Interviewer: The target is the bacterial ribonuclease VapC: MILCDTNILIEFYRGRADVIETLSAVGVSGLAVSVITVGELYFGARDKREMKTLRENLSLLRQLPIDKEISRLHLELLEKYSLSHRLNIPDALIAATALHYSIPLYTLNVKDFHYISGLDLYK

The starting design is a minibinder of 79 residues: SLINLNRAVRELQAAGAGKYDIGIFFLLVMAADGGIDPAETIASLRRLVRSAEEDGDPPGAVAAMRRLSDRLIDLIRRQ

Where do the two meet?

Designer: On a mostly helical surface of the target, formed by the stretches F12 to L31 and R49 to L61. It offers hydrophobic side chains such as F12, I20 and L60 alongside polar ones such as R49 and N57. The binder lays helix 2 across it, with further contacts from helix 1, helix 3 and a loop. All structures and outcomes here are computed predictions, not measurements.

Interviewer: Each variant is compared with the template, the best design so far. What does Y20T do to the starting design?

Designer: It ranks lower. Binder Y20, in helix 2, rests against target Y13, E50, T53 and L54, while its backbone hydrogen-bonds to target N57. With threonine, the binder has no reliable predicted placement. A short, branched side chain probably cannot cover the surface the ring does.

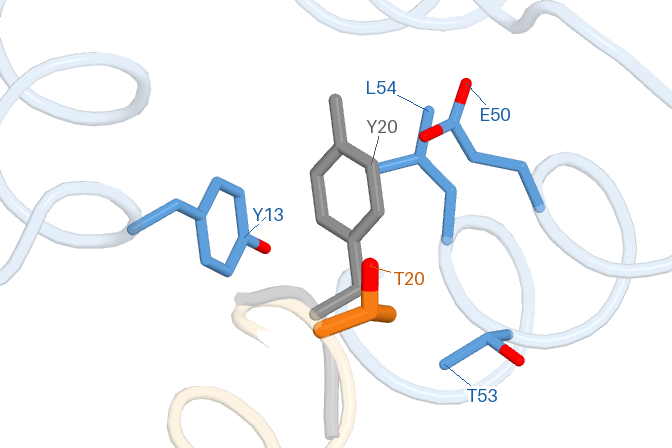
Y20T beside target Y13, E50, T53 and L54, with the old side chain gray, the new one orange and target residues blue. In every panel, a dashed line is a polar contact in that particular model; the discussion ignores those that don't recur across predictions.

Interviewer: What about G23E, further along helix 2?

Designer: That variant scores below the template. Binder G23 only grazes target F12, Y13 and N57, and with glutamate there the binding mode becomes uncertain. Glycine has no side chain, so it may let the helix approach more closely than a long, charged residue allows.

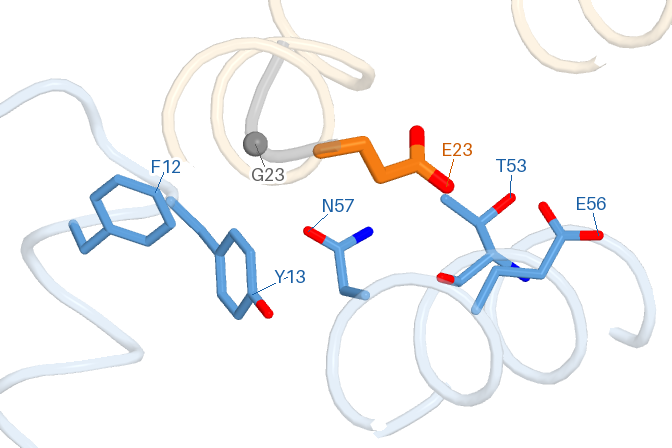
G23E laid onto the earlier design's pose, near target F12, Y13, T53, E56 and N57.

Interviewer: And D21A?

Designer: It ranks lower. Binder D21, in helix 2, forms a salt bridge with target R49. Alanine cannot pair with arginine, and the complex is no longer predicted with confidence, which suggests the negative charge helps position the helix.

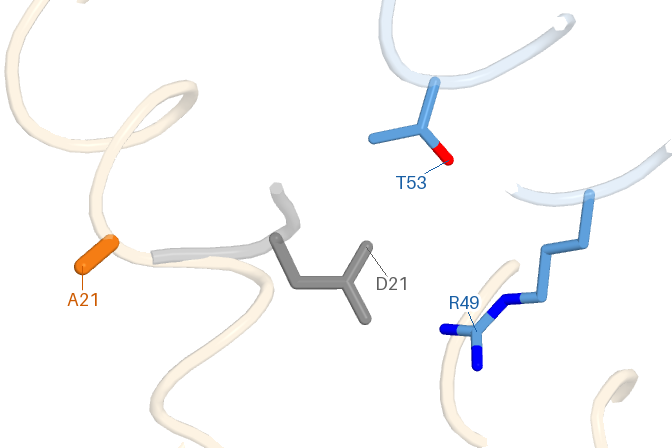
D21A overlaid on the earlier design's pose, with target R49 and T53.

Interviewer: How does Y20F compare?

Designer: It scores about level, so tyrosine stays. Phenylalanine keeps the packing against target Y13, E50, T53 and L54, and the backbone hydrogen bond to target N57. The edit removes only the hydroxyl, which appears dispensable.

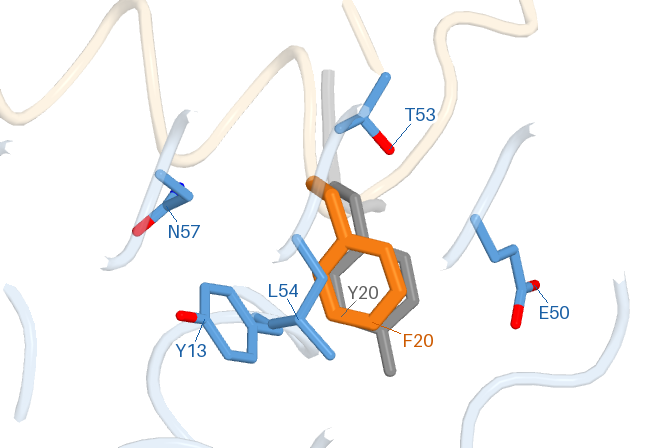
Y20F among target Y13, E50, T53, L54 and N57.

Interviewer: What happens with L27A?

Designer: The variant ranks below the template. Binder L27 reaches from helix 2 to target F12, N57, L60 and L61, a largely hydrophobic patch. Alanine gives no dependable pose, probably because a lone methyl group leaves that patch poorly filled.

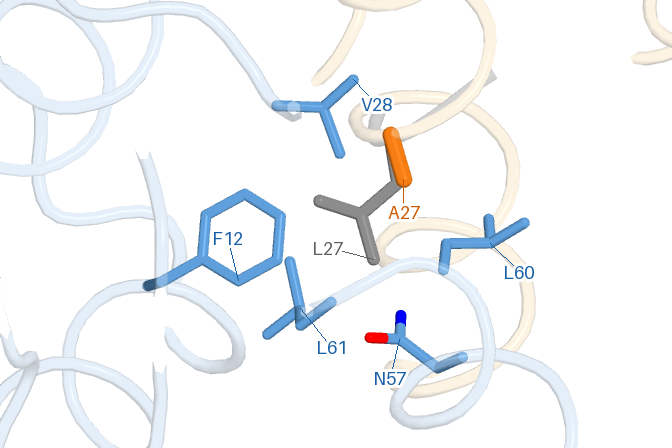
L27A with target F12, V28, N57, L60 and L61.

Interviewer: Back at position 23, how does G23A fare?

Designer: It scores below the template. Where glycine lies lightly against target F12, Y13 and N57, even an added methyl leaves the placement in doubt. Alanine normally suits a helix better than glycine, so lack of room at the interface is the likelier explanation.

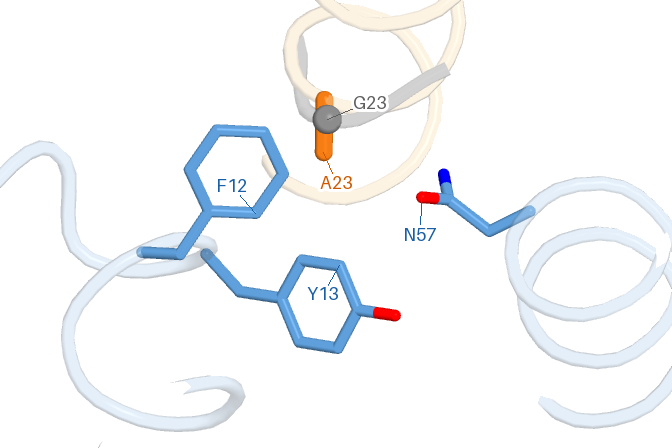
G23A facing target F12, Y13 and N57.

Interviewer: And G34Q?

Designer: It ranks higher and becomes the template. Binder G34, in helix 2, has no lasting contact with the target. Glutamine reaches a target loop, lying against G27 and hydrogen-bonding to the backbone of V28 and S29, as well as to the S29 side chain. Its amide can both donate and accept hydrogen bonds, which plausibly suits exposed loop backbone. The gain comes although binder D55 loses its salt bridge with target R49.

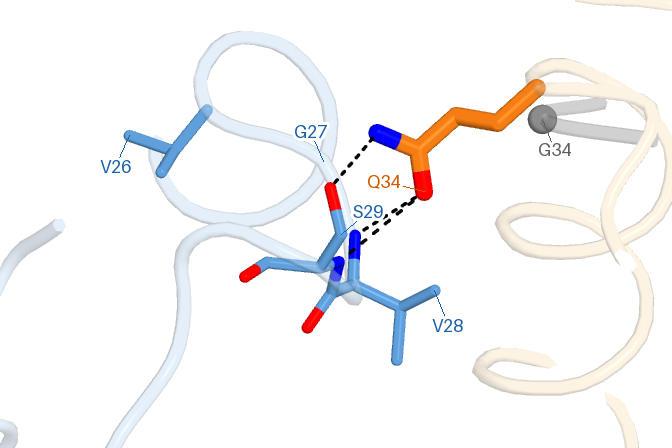
G34Q next to target V26, G27, V28 and S29.

Interviewer: With Q34 carried forward, what does K19V do?

Designer: It ranks lower. Binder K19, in helix 2, leans on target Y13, and so does valine, while binder D21 and D55 gain salt bridges with target R49. The contacts do not explain the drop, though valine's weaker preference for helices could contribute.

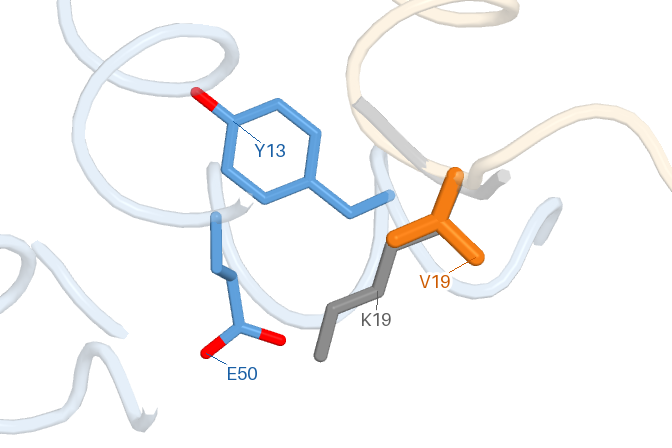
K19V beside target Y13 and E50.

Interviewer: How about M30F?

Designer: That scores far below the template. Binder M30, in helix 2, fits against target L23, S24, G27 and V28, and with phenylalanine no convincing complex emerges. Methionine can bend to follow a surface, whereas a rigid ring may be too bulky for this spot.

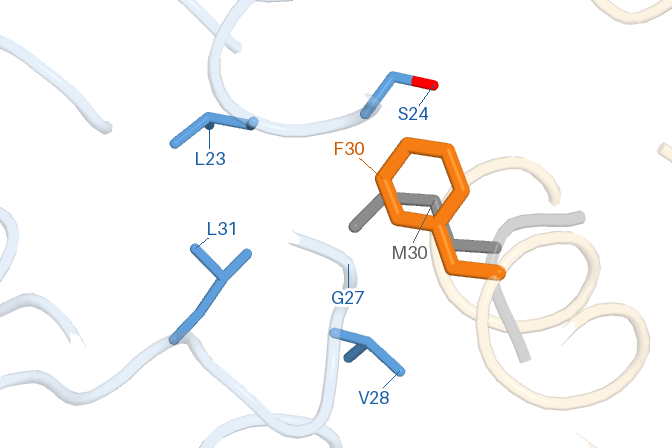
M30F with target L23, S24, G27, V28 and L31.

Interviewer: In helix 1, what comes of N6E?

Designer: The ranking hardly moves, and the template stays. Binder N6 only brushes target A17, I20 and E21 in this template, and glutamate makes no persistent contact. Binder D21 and D55 gain salt bridges with target R49, without a net benefit. Position 6 seems peripheral enough to accept a negative charge, even near an acidic target residue.

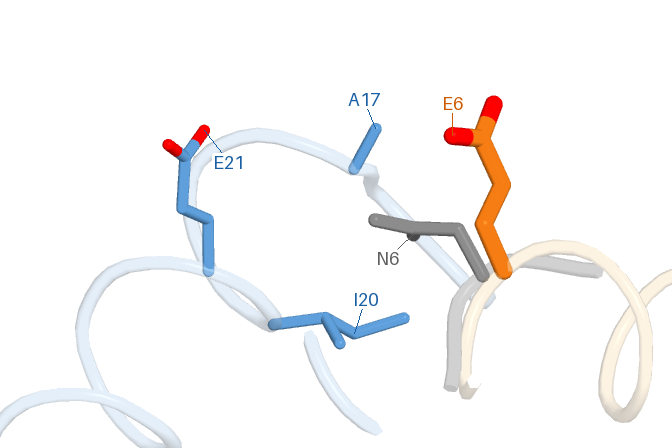
N6E near target A17, I20 and E21.

Interviewer: And V9A, in the same helix?

Designer: It ranks about the same and is not kept. Binder V9 skims target G15 and I20, and alanine loses even that. Meanwhile binder L5 settles against target I20, and binder M30 gains target F12 while losing target G27. Either the valine contributes little or these shifts make up for it.

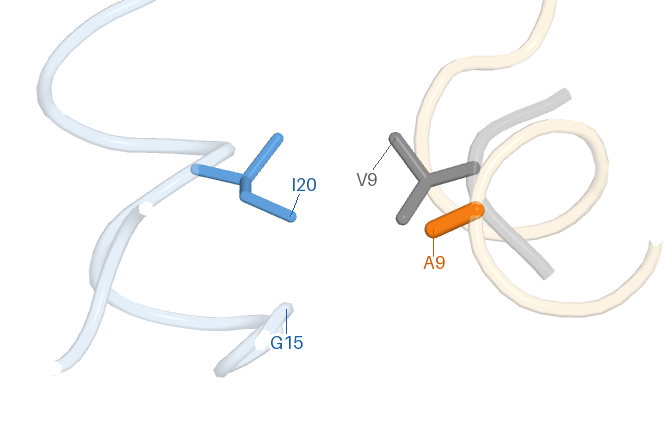
V9A with target G15 and I20.

Interviewer: What does D57W do?

Designer: It scores on a par with the template, so aspartate stays. Binder D57, in a loop, has a salt bridge with target R49, which tryptophan scarcely reaches. Binder D21 and D55 pick up bridges to that arginine, with D55 giving up one to target K52. The binder's other acids may be covering for the missing charge.

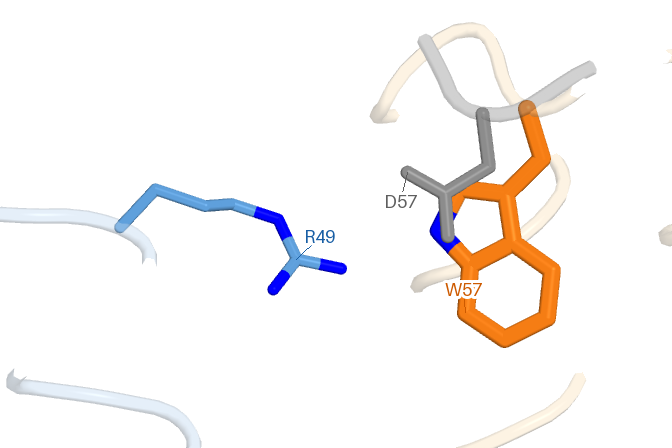
D57W beside target R49.

Interviewer: Returning to position 9, how does V9Y rank?

Designer: About level, leaving the template unchanged. Tyrosine extends beyond valine's light contact to lie against target R14 and G15 and hydrogen-bond to the R14 backbone. Binder L5 gains target I20, binder D21 and D55 bridge to target R49, and binder M30 loses target G27. With small and large residues ranking alike, position 9 looks tolerant, and added contacts need not improve a design.

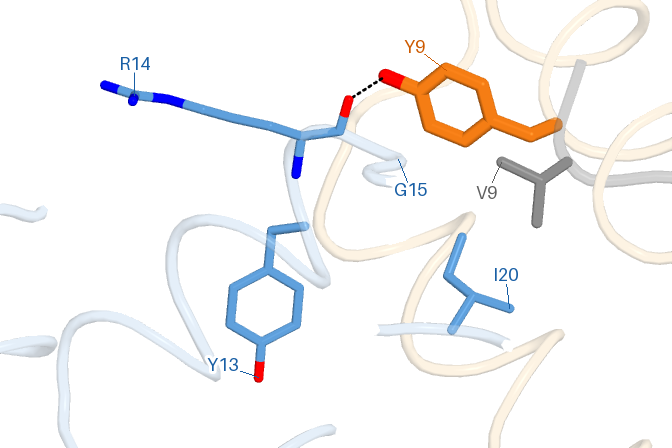
V9Y alongside target Y13, R14, G15 and I20.

Interviewer: What does Y20T do now that the template carries Q34?

Designer: It ranks far lower. Tyrosine still covers target Y13, E50, T53 and L54 in the template, and threonine again leaves the pose unresolved. The loop contacts of binder Q34 apparently cannot replace that packing.

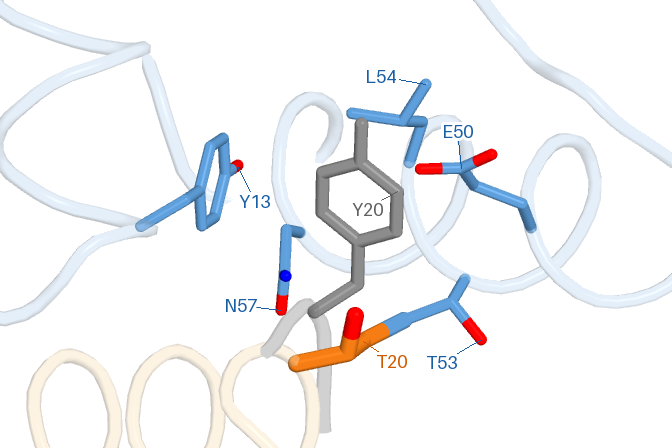
Y20T with target Y13, E50, T53, L54 and N57.

Interviewer: And G23E on this template?

Designer: It scores far below. In place of glycine's slight contact with target F12, Y13 and N57, there is no trustworthy placement at all. Crowding probably matters, and burying a charge against aromatic rings could add to the cost.

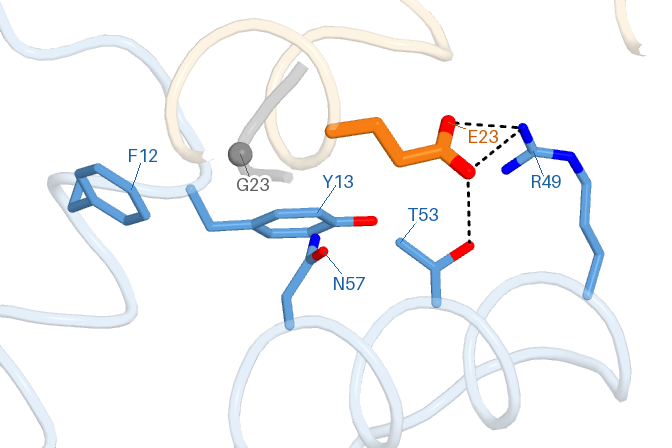
G23E near target F12, Y13, R49, T53 and N57.

Interviewer: What about G23Q?

Designer: This variant also ranks far lower. Glutamine is about the size of glutamate but neutral, and putting it opposite target F12, Y13 and N57 likewise leaves the complex uncertain. Since alanine, glutamate and glutamine all lose to glycine, size explains the pattern better than charge.

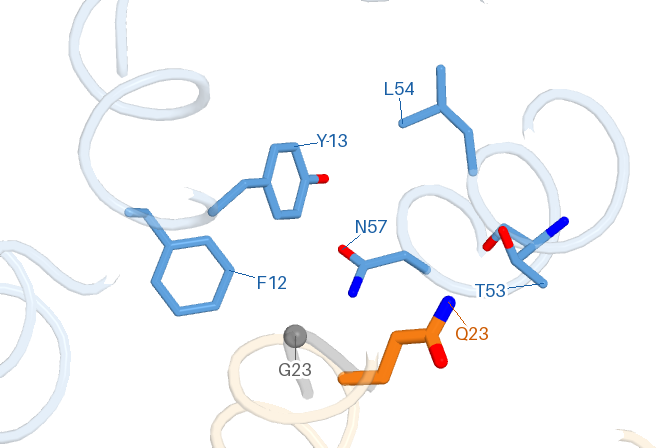
G23Q laid onto the earlier design's pose, with target F12, Y13, T53, L54 and N57.

Interviewer: One residue along, what happens with I24Y?

Designer: It ranks far higher and is the new template. Binder I24, in helix 2, sits against target E56 and N57. Tyrosine keeps both, extends to target L60, and has a backbone hydrogen bond to target N57. Elsewhere, binder D21 and D55 gain salt bridges with target R49, and D55 releases target K52. The broad ring probably covers more of the target helix and seats the binder better, although those salt bridge changes also appear in a variant that ranks level and are unlikely to explain the gain alone.

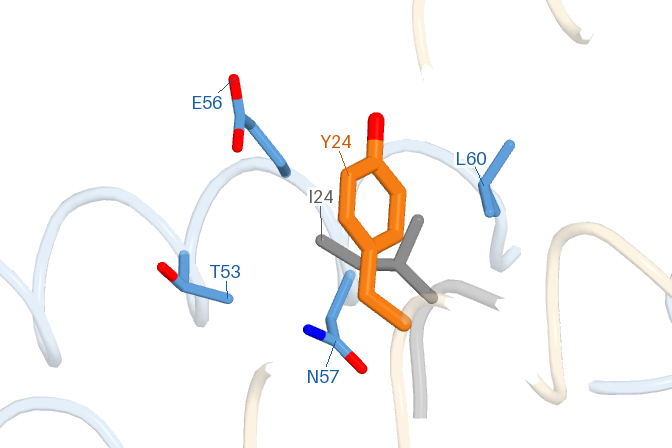
I24Y against target T53, E56, N57 and L60.

Interviewer: With Y24 and Q34 in place, how does F26V do?

Designer: It scores far above the template and is carried forward. Binder F26, in helix 2, contacts target F12 and I20. Valine keeps only F12, and binder L5 now meets target I20. The smaller hydrophobic side chain may relieve crowding and let the helices settle, though the contacts alone do not account for so large a gain.

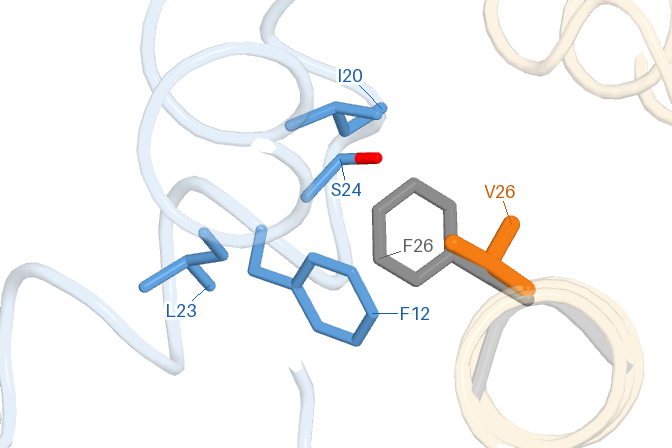
F26V with target F12, I20, L23 and S24.

Interviewer: And Y20L on that template?

Designer: It ranks about the same, so tyrosine remains. Leucine lies against the same target residues, Y13, E50, T53 and L54, and preserves the backbone hydrogen bond to target N57. Taken with phenylalanine and threonine, this suggests that position 20 needs hydrophobic bulk, which need not be aromatic.

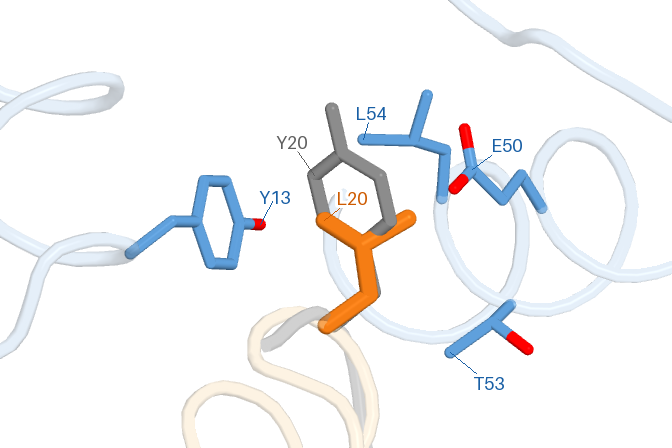
Y20L among target Y13, E50, T53 and L54.

Interviewer: Which design ranks highest overall?

Designer: The one carrying I24Y, F26V and G34Q. It ranks far higher than the start, and its interface is predicted with confidence. Its sequence is: SLINLNRAVRELQAAGAGKYDIGYFVLLVMAADQGIDPAETIASLRRLVRSAEEDGDPPGAVAAMRRLSDRLIDLIRRQ

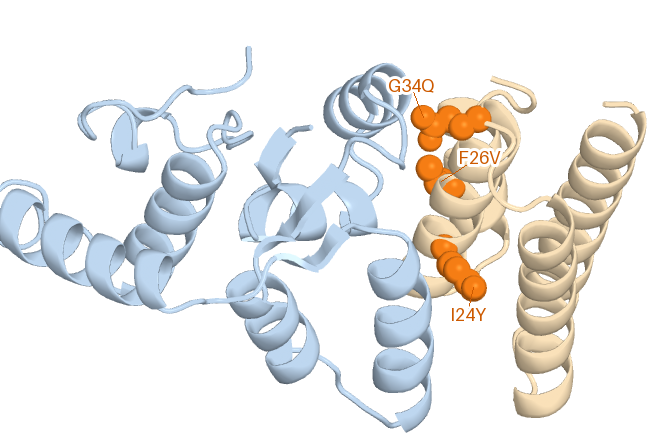
The whole final complex, with the target pale blue, the binder pale orange and the side chains changed by I24Y, F26V and G34Q as orange spheres.

Interviewer: So what does this target want from a binder?

Designer: The predictions favor a closely fitted helix 2, with each side chain sized to its spot. Binder position 20 needs a sizeable hydrophobic residue against target Y13 and L54, and tyrosine, phenylalanine or leucine will serve. Glycine is favored at binder position 23, tyrosine at 24 over target E56, N57 and L60, and a compact valine at 26 against target F12. Binder L27 fills the hydrophobic patch, flexible M30 follows the surface beside it, and Q34 supplies hydrogen bonds to the target loop at V28 and S29.

They also favor acidic residues near target R49, especially binder D21, and lysine over valine at binder position 19. Binder positions 6, 9 and 57 tolerate the edits tried, without benefit. The things to avoid in the binder are threonine at 20, alanine at 21 or 27, a rigid phenyl ring at 30, and adding a side chain at 23, where even a methyl lowers the ranking.